# Antibody mutations against a DUF4176 protein

The site on this DUF4176 domain-containing protein from Lactobacillales posed a mixed chemical problem. Greasy side chains on its strands needed covering, while nearby loops presented acidic groups and exposed backbone that needed polar partners. Every structure and binding outcome here was computed, not measured.

Target: MSENNYILPIGSVVRLKKGDVLLMIVGRAQLFNQNGKIGYFDYSATLYPQGIDGSQEFVFFNIEDIDEVIFEGYRNSQEIDFADNYEKNIETITYPKLVVED

Starting antibody Fv: VH: QVQLQQPGAELVKPGASVKLSCKASGYNFQGSVINWVKQRPGQGLEWIGNIQVQLLLANYNEKFKRKATLTVDTSSSTAYMQLSSLTSDDSAVYYCVRFNTYIDGRAYWGQGTLVTVSA VL: DIVMTQAAPSVSVTPGESVSISCRSSKSVLGYDGFNYLYWFLQRPGQSPQLLIYRASNRASGVPDRFSGSGSGTAFTLRISRVEAEDVGVYYCLQTRSLPFTFGAGTKLELK

This is the structural model for those sequences.
Amino acid sequence: MSENNYILPIGSVVRLKKGDVLLMIVGRAQLFNQNGKIGYFDYSATLYPQGIDGSQEFVFFNIEDIDEVIFEGYRNSQEIDFADNYEKNIETITYPKLVVED
Amino acid sequence: QVQLQQPGAELVKPGASVKLSCKASGYNFQGSVINWVKQRPGQGLEWIGNIQVQLLLANYNEKFKRKATLTVDTSSSTAYMQLSSLTSDDSAVYYCVRFNTYIDGRAYWGQGTLVTVSA
Amino acid sequence: DIVMTQAAPSVSVTPGESVSISCRSSKSVLGYDGFNYLYWFLQRPGQSPQLLIYRASNRASGVPDRFSGSGSGTAFTLRISRVEAEDVGVYYCLQTRSLPFTFGAGTKLELK
Repeated sequence: MSENNYILPIGSVVRLKKGDVLLMIVGRAQLFNQNGKIGYFDYSATLYPQGIDGSQEFVFFNIEDIDEVIFEGYRNSQEIDFADNYEKNIETITYPKLVVED
Repeated sequence: QVQLQQPGAELVKPGASVKLSCKASGYNFQGSVINWVKQRPGQGLEWIGNIQVQLLLANYNEKFKRKATLTVDTSSSTAYMQLSSLTSDDSAVYYCVRFNTYIDGRAYWGQGTLVTVSA
Repeated sequence: DIVMTQAAPSVSVTPGESVSISCRSSKSVLGYDGFNYLYWFLQRPGQSPQLLIYRASNRASGVPDRFSGSGSGTAFTLRISRVEAEDVGVYYCLQTRSLPFTFGAGTKLELK
């Protein structure tokens, strides 16, 4: 596992390799049921600066889809503990990691 | 890959209701937004409303607020639109649409369901 | 509601020549993020609409470079160069800046 798999905190703002919009991270490692295929993405995000407005999709992606981190969110000791254990905890998940489709 | 599948036609009587389905595949339905669009024969496109699946939040064009009800079933990745109190003005093709234009510049249209209201 | 106006209900063009289709909005469709939430679709006869241009000026995946979009705020143009028979159909603009989302009435492209 490379060192660049260190999970970003909620509130981080990023740009993806396949897009030009800014996204704010609002969730991490959520399980999803996609037509009977259960899996997860590292991140869920909303458009920045709009936030959650009820008419926009949540955007789901993984660490490898990020082109640029514009702003790293707040890290307290609880968040650091989550981030330090993320890779280990993900290894115990029995569902596949989903990927962003072309 | 990403597909929105709709039945081709529905024949219904005036005054009845119909529930149109839109089965999504090839992407994460749970976080998405499904839009519904009406097109009367030989006429333009009208936005009816949308539903944000994860929030279960529907937004309606006021013109259709008393006509359409939008729901979802996440276990089957299916969006529904119920049209009530049908009249001949409701005879149209109804599309479900996913606008995913801020990530990959794509929009995904169903093939449309032709609703015919006749006595 | 933002009213989207396509002034021309139809345009006729000789194959191989260029045409422009206009769309105006009653209010600005420029978002706080600096993007214009304005889209162009083509509906060919008997088909579902197809996205051509997103956020005013970006070509959708698989769309030929002879399609281009321009404009900002309240005035937008779709330009089609070297028009081909497959370009026949109705062109719609759509705004998603504000609910309710609204389409223009459409502009039908016909060949001379």

Numbering is sequential along each chain, and each variant was built on and compared with the best design so far.

## Heavy-chain Y27W/S32D

Heavy-chain Y27W/S32D was predicted to be very harmful. In CDR-H1, Y27 had made a backbone hydrogen bond to target Q34, and S32 had rested against target E57. Aspartate may have repelled that glutamate, but the variant could not be placed reliably, leaving the cause open.

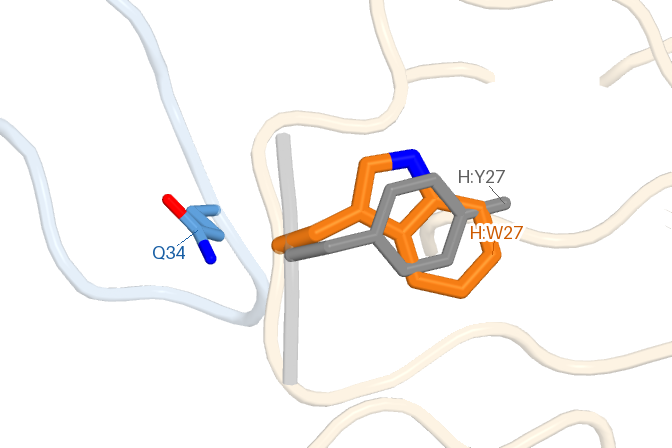
Heavy-chain Y27W overlaid on the earlier pose near target Q34, with the old side chain gray, the new orange and target residues blue. Here and below, any dashes link polar atoms that lie close in one sampled model; the text counts only contacts that most of the models share.

## Heavy-chain Y102E and light-chain F35K

Heavy-chain Y102E with light-chain F35K ranked lower. Y102, in CDR-H3, had covered target V21, L47 and V59 and hydrogen-bonded to the E57 backbone; glutamate kept only L47. F35, in CDR-L1, had lain against target D20 and V21, whereas lysine only grazed V21. Charged groups probably covered this greasy patch poorly.

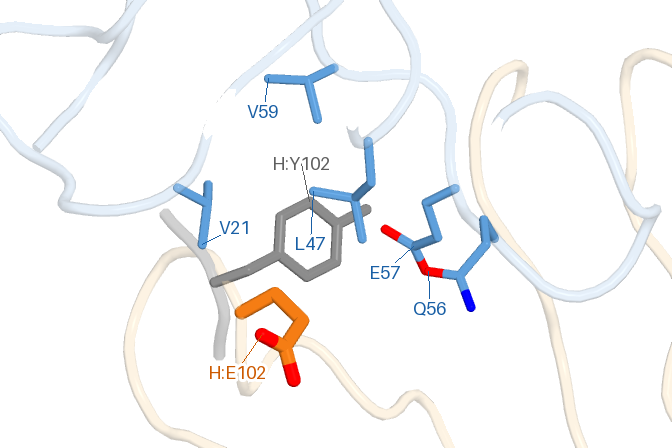
Heavy-chain Y102E with target V21, L47, E57 and V59.

## Heavy-chain Y102R and light-chain R55K

Heavy-chain Y102R with light-chain R55K was far less likely to bind, by the model. No dependable pose emerged. Arginine may have suited the hydrophobic patch badly, or lysine may have disturbed the salt bridge from R55, in CDR-L2, to target D20.

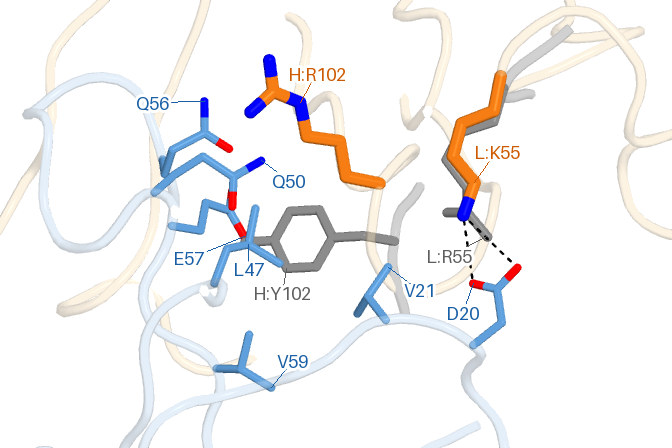
Heavy-chain Y102R and light-chain R55K with target D20, V21, L47 and V59.

## Heavy-chain Y27K/V33I

The heavy-chain Y27K/V33I variant came out far behind in the prediction. Besides replacing the ring near target Q34, it enlarged V33, which had fitted against target Q56 and E57 and made a backbone hydrogen bond to E57. Crowding was plausible, though the pose was too uncertain to confirm it.

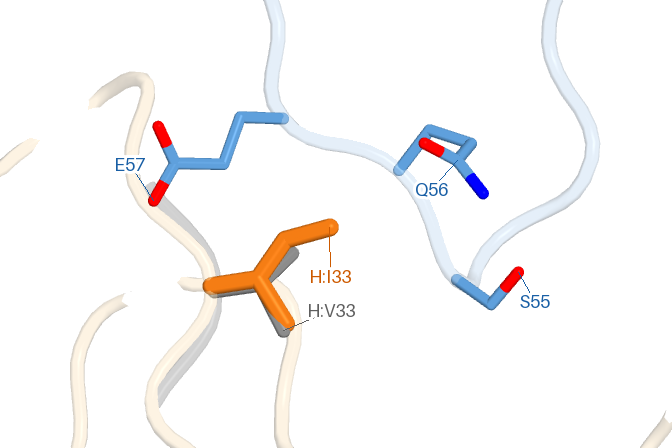
Heavy-chain V33I overlaid on the earlier pose beside target S55, Q56 and E57.

## Heavy-chain G31A/L55N and light-chain F35N

Heavy-chain G31A/L55N with light-chain F35N ranked much lower, with no trustworthy pose. G31 had paired backbone to backbone with target F58, while L55, in CDR-H2, had leaned on F58. Alanine may have strained that pairing, and both asparagines replaced hydrophobic contact residues.

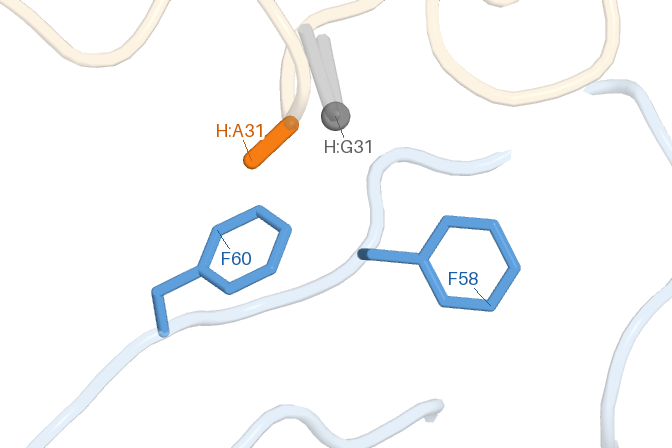
Heavy-chain G31A overlaid on the earlier pose near target F58 and F60.

## Heavy-chain Y27H/N28T

Heavy-chain Y27H/N28T was predicted to be helpful and became the best design so far. H27 reached target L98 and E101, while heavy-chain G26 took up backbone bonding to target Q34. T28 kept asparagine's contact with target F60 but left F32. Heavy-chain Q54 gained a hydrogen bond to target Q30, and S77 lost its bonds to target N35. The smaller ring and threonine's methyl group may have seated the loop better.

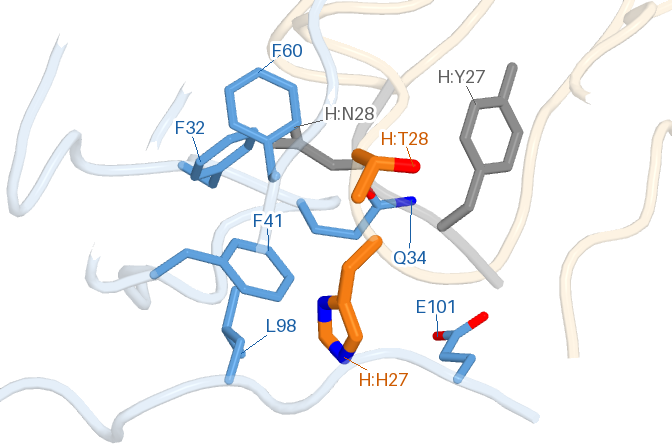
Heavy-chain Y27H/N28T with target F32, Q34, F60, L98 and E101.

## Heavy-chain F99L and light-chain S98E

Combining heavy-chain F99L with light-chain S98E was predicted to be strongly harmful. Neither original residue, in CDR-H3 and CDR-L3 respectively, had touched the target consistently, and the variant had no reliable pose. The contacts offered no explanation.

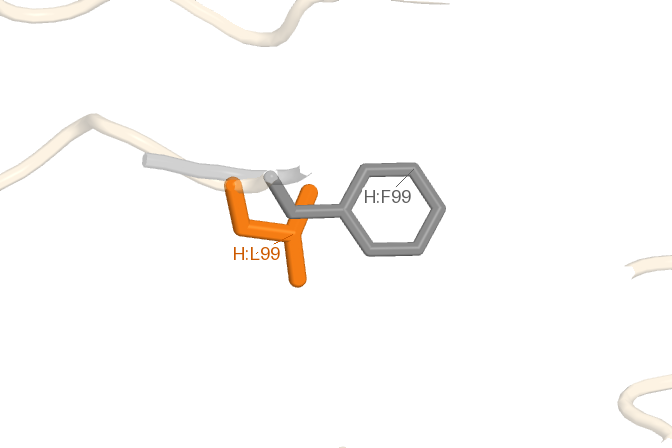
Heavy-chain F99L, with no target residue close enough to draw.

## Heavy-chain F99L and light-chain Y32A

Heavy-chain F99L with light-chain Y32A came out behind in the prediction. L99 brushed target E57. In CDR-L1, Y32 had skimmed target P49 and Q50, and alanine skimmed only P49. Heavy-chain Q54 lost its bond to target Q30, while S77 regained one to target N35. These small shifts identified no clear cause.

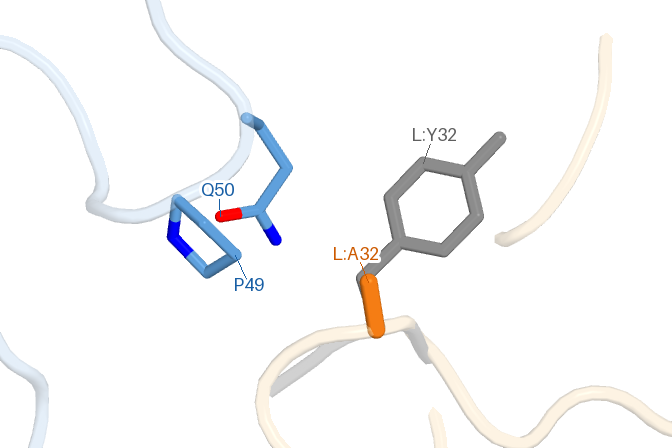
Light-chain Y32A with target P49 and Q50.

## Heavy-chain F99L/N100R/D104G

Heavy-chain F99L/N100R/D104G was far more likely to bind, by the model, and was carried forward. N100 had only grazed target E57, but arginine formed a salt bridge with target D102 and a hydrogen bond to the E101 backbone. G104 paired backbone to backbone with target K18, which aspartate had scarcely reached. Heavy-chain R106 also settled against D102, while L99 stayed marginal. A more positive, flexible CDR-H3 probably suited the target's acidic tail, although no mutation was tested alone.

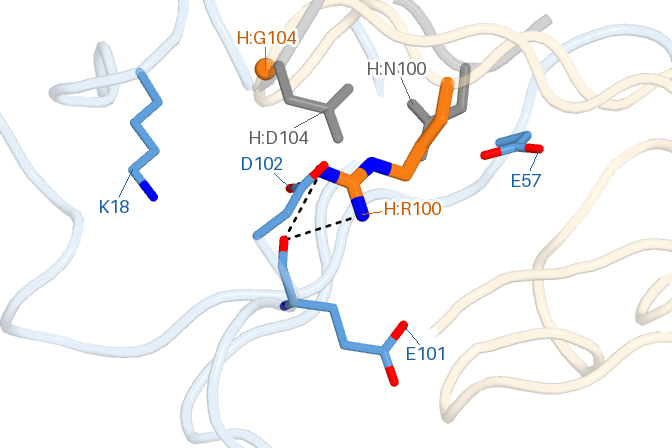
Heavy-chain N100R/D104G with target K18, E57, E101 and D102.

## Heavy-chain G31N/Y102F

Heavy-chain G31N/Y102F ranked far lower and yielded no credible pose. Phenylalanine preserved a ring for target V21, L47 and V59, so the likelier suspect was the loss of glycine opposite target F58. Losing the tyrosine hydroxyl could not be excluded.

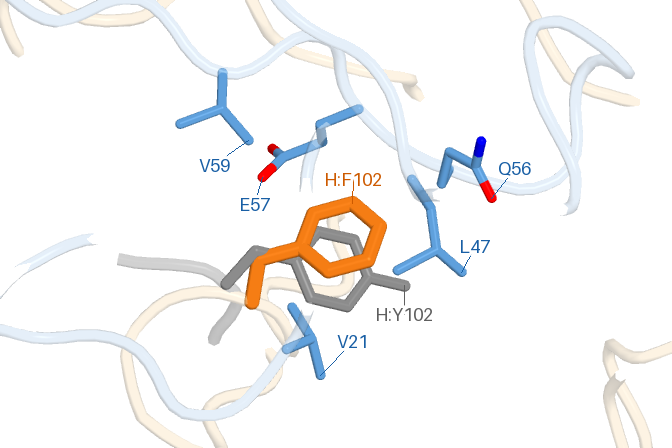
Heavy-chain Y102F with target V21, L47 and V59.

## Heavy-chain Q52T/R100F and light-chain Y37T

Heavy-chain Q52T/R100F with light-chain Y37T fell far behind in the prediction, its placement unresolved. Q52 had contacted target G54 and F58 and hydrogen-bonded to the Q56 backbone, a reach threonine probably lacked. Phenylalanine could not reproduce R100's bonds to the acidic tail. Y37 had only lightly touched target L47 and Q50.

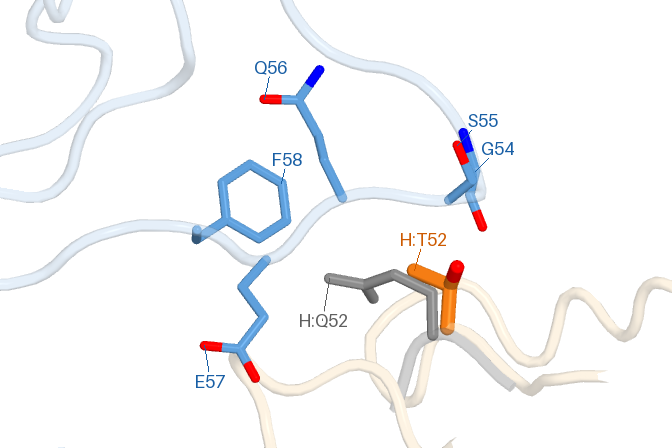
Heavy-chain Q52T overlaid on the earlier pose beside target G54, Q56 and F58.

## Light-chain Y37H/F101L

Light-chain Y37H/F101L was predicted to be harmful. Faint contacts disappeared, from Y37 to target L47 and Q50 and from F101 to target S55. Heavy-chain Y102 also left target V59, and Q54 lost its bond to target Q30, though Y108 gained one to the target D102 backbone. The original rings may have braced neighbouring loops.

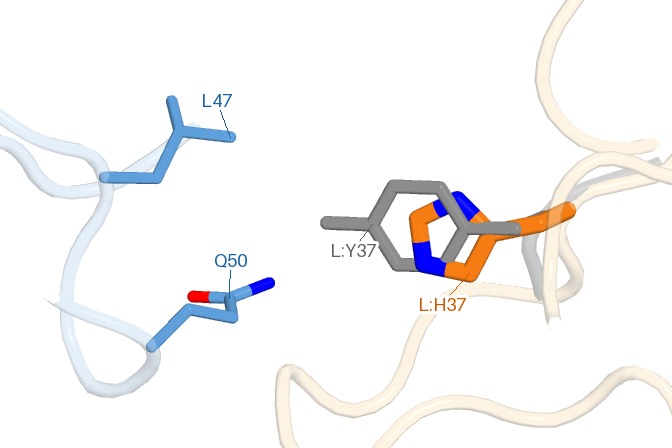
Light-chain Y37H with target L47 and Q50.

## Heavy-chain Y102L and light-chain Y32A

Heavy-chain Y102L with light-chain Y32A ranked higher and became the best design so far. Leucine retained contact with target V21, L47 and V59, so this patch evidently did not require a ring. A32 sat against target Q50, where tyrosine had only brushed P49, and heavy-chain R106 gained a bond to the target D102 backbone. Y32A had earlier appeared in a lower-ranked variant, so its own contribution remained uncertain.

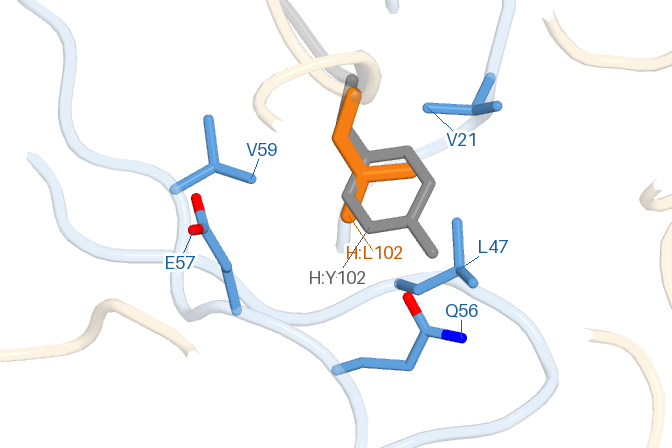
Heavy-chain Y102L with target V21, L47 and V59.

## Heavy-chain L102S/G104Q and light-chain Y37N

Heavy-chain L102S/G104Q with light-chain Y37N was much less likely to bind, by the model. Serine only skimmed leucine's hydrophobic patch, and Q104 rested against target K18 without glycine's backbone bond. N37 lost tyrosine's light contacts, and light-chain N58 lost a hydrogen bond to target D20. Together, these losses probably loosened the interface.

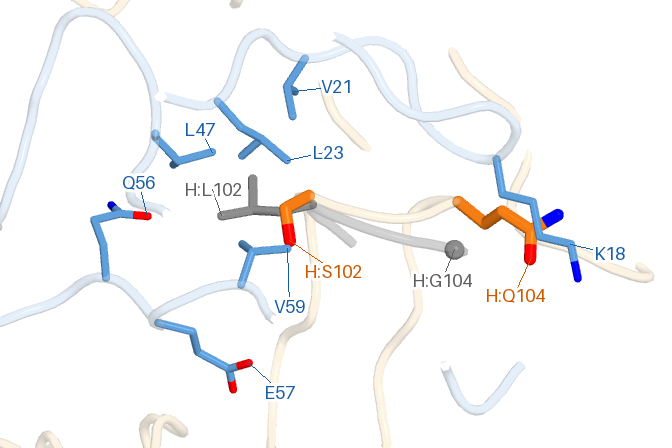
Heavy-chain L102S/G104Q with target K18, V21, L47 and V59.

## Light-chain A32F/L99A

Light-chain A32F/L99A came out behind in the prediction. F32 lost alanine's contact with target Q50, and A99, in CDR-L3, lost leucine's contact with target S55. The ring may have been too bulky to settle, and the alanine too short to reach.

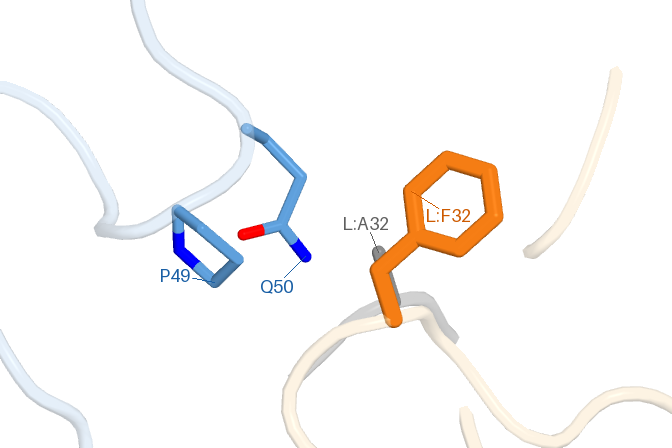
Light-chain A32F with target P49 and Q50.

## Heavy-chain Q30F and light-chain F35K

Heavy-chain Q30F with light-chain F35K was predicted to be harmless, ranking about level, and was not kept. F30 lay against target F32, as glutamine had. K35 traded packing against target D20 and V21 for a bond to the D20 backbone, and light-chain Y37 bonded to target Q50. Lysine's tolerance here suggested that heavy-chain Y102E drove the earlier decline, although the backgrounds differed.

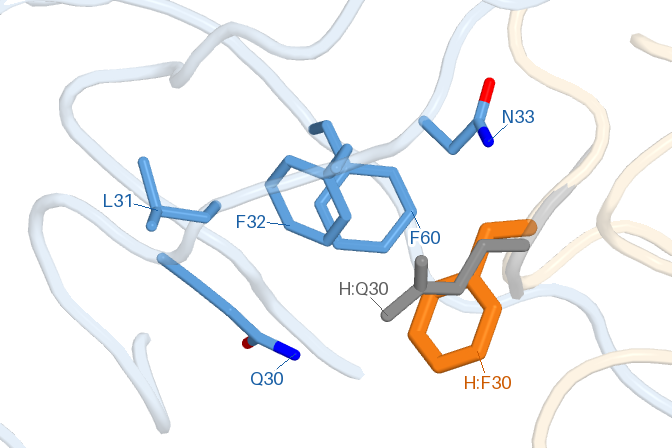
Heavy-chain Q30F with target F32, N33 and F60.

## The final design

The best design overall carried heavy-chain Y27H/N28T/F99L/N100R/Y102L/D104G and light-chain Y32A. It ranked far above the start, with a confidently predicted interface.

Final sequence: VH: QVQLQQPGAELVKPGASVKLSCKASGHTFQGSVINWVKQRPGQGLEWIGNIQVQLLLANYNEKFKRKATLTVDTSSSTAYMQLSSLTSDDSAVYYCVRLRTLIGGRAYWGQGTLVTVSA VL: DIVMTQAAPSVSVTPGESVSISCRSSKSVLGADGFNYLYWFLQRPGQSPQLLIYRASNRASGVPDRFSGSGSGTAFTLRISRVEAEDVGVYYCLQTRSLPFTFGAGTKLELK

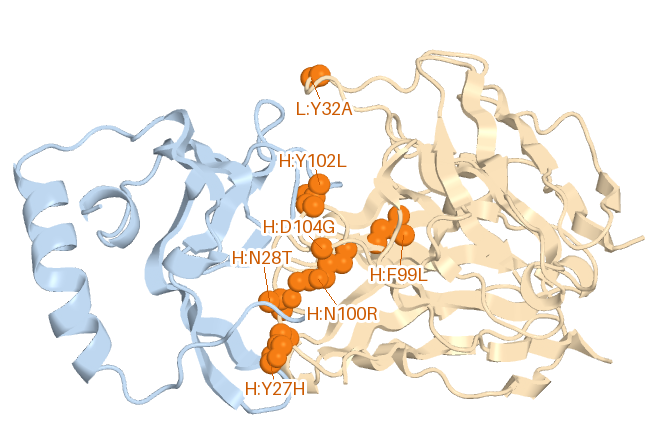
The final complex, target pale blue and antibody pale orange, with side chains differing from the start as orange spheres.

## What the predictions favored

On the heavy chain, the predictions favored a hydrophobic residue such as leucine at 102, covering target V21, L47 and V59, and glycines at 31 and 104 for backbone pairing with target F58 and K18. Arginines at 98, 100 and 106 met target E57, E101 and D102. H27 and T28 engaged target E101 and F60, while V33 and Q52 held the loop around target Q56.

On the light chain, they favored alanine at 32 beside target Q50, R55 opposite target D20, leucine at 99 against target S55, and tyrosine at 37. Position 35 tolerated phenylalanine or lysine.

The changes to avoid were charged or small polar residues at heavy-chain 102, side chains replacing either glycine, and smaller residues at light-chain 37. Because mutations always came in combination, these preferences remained inferences.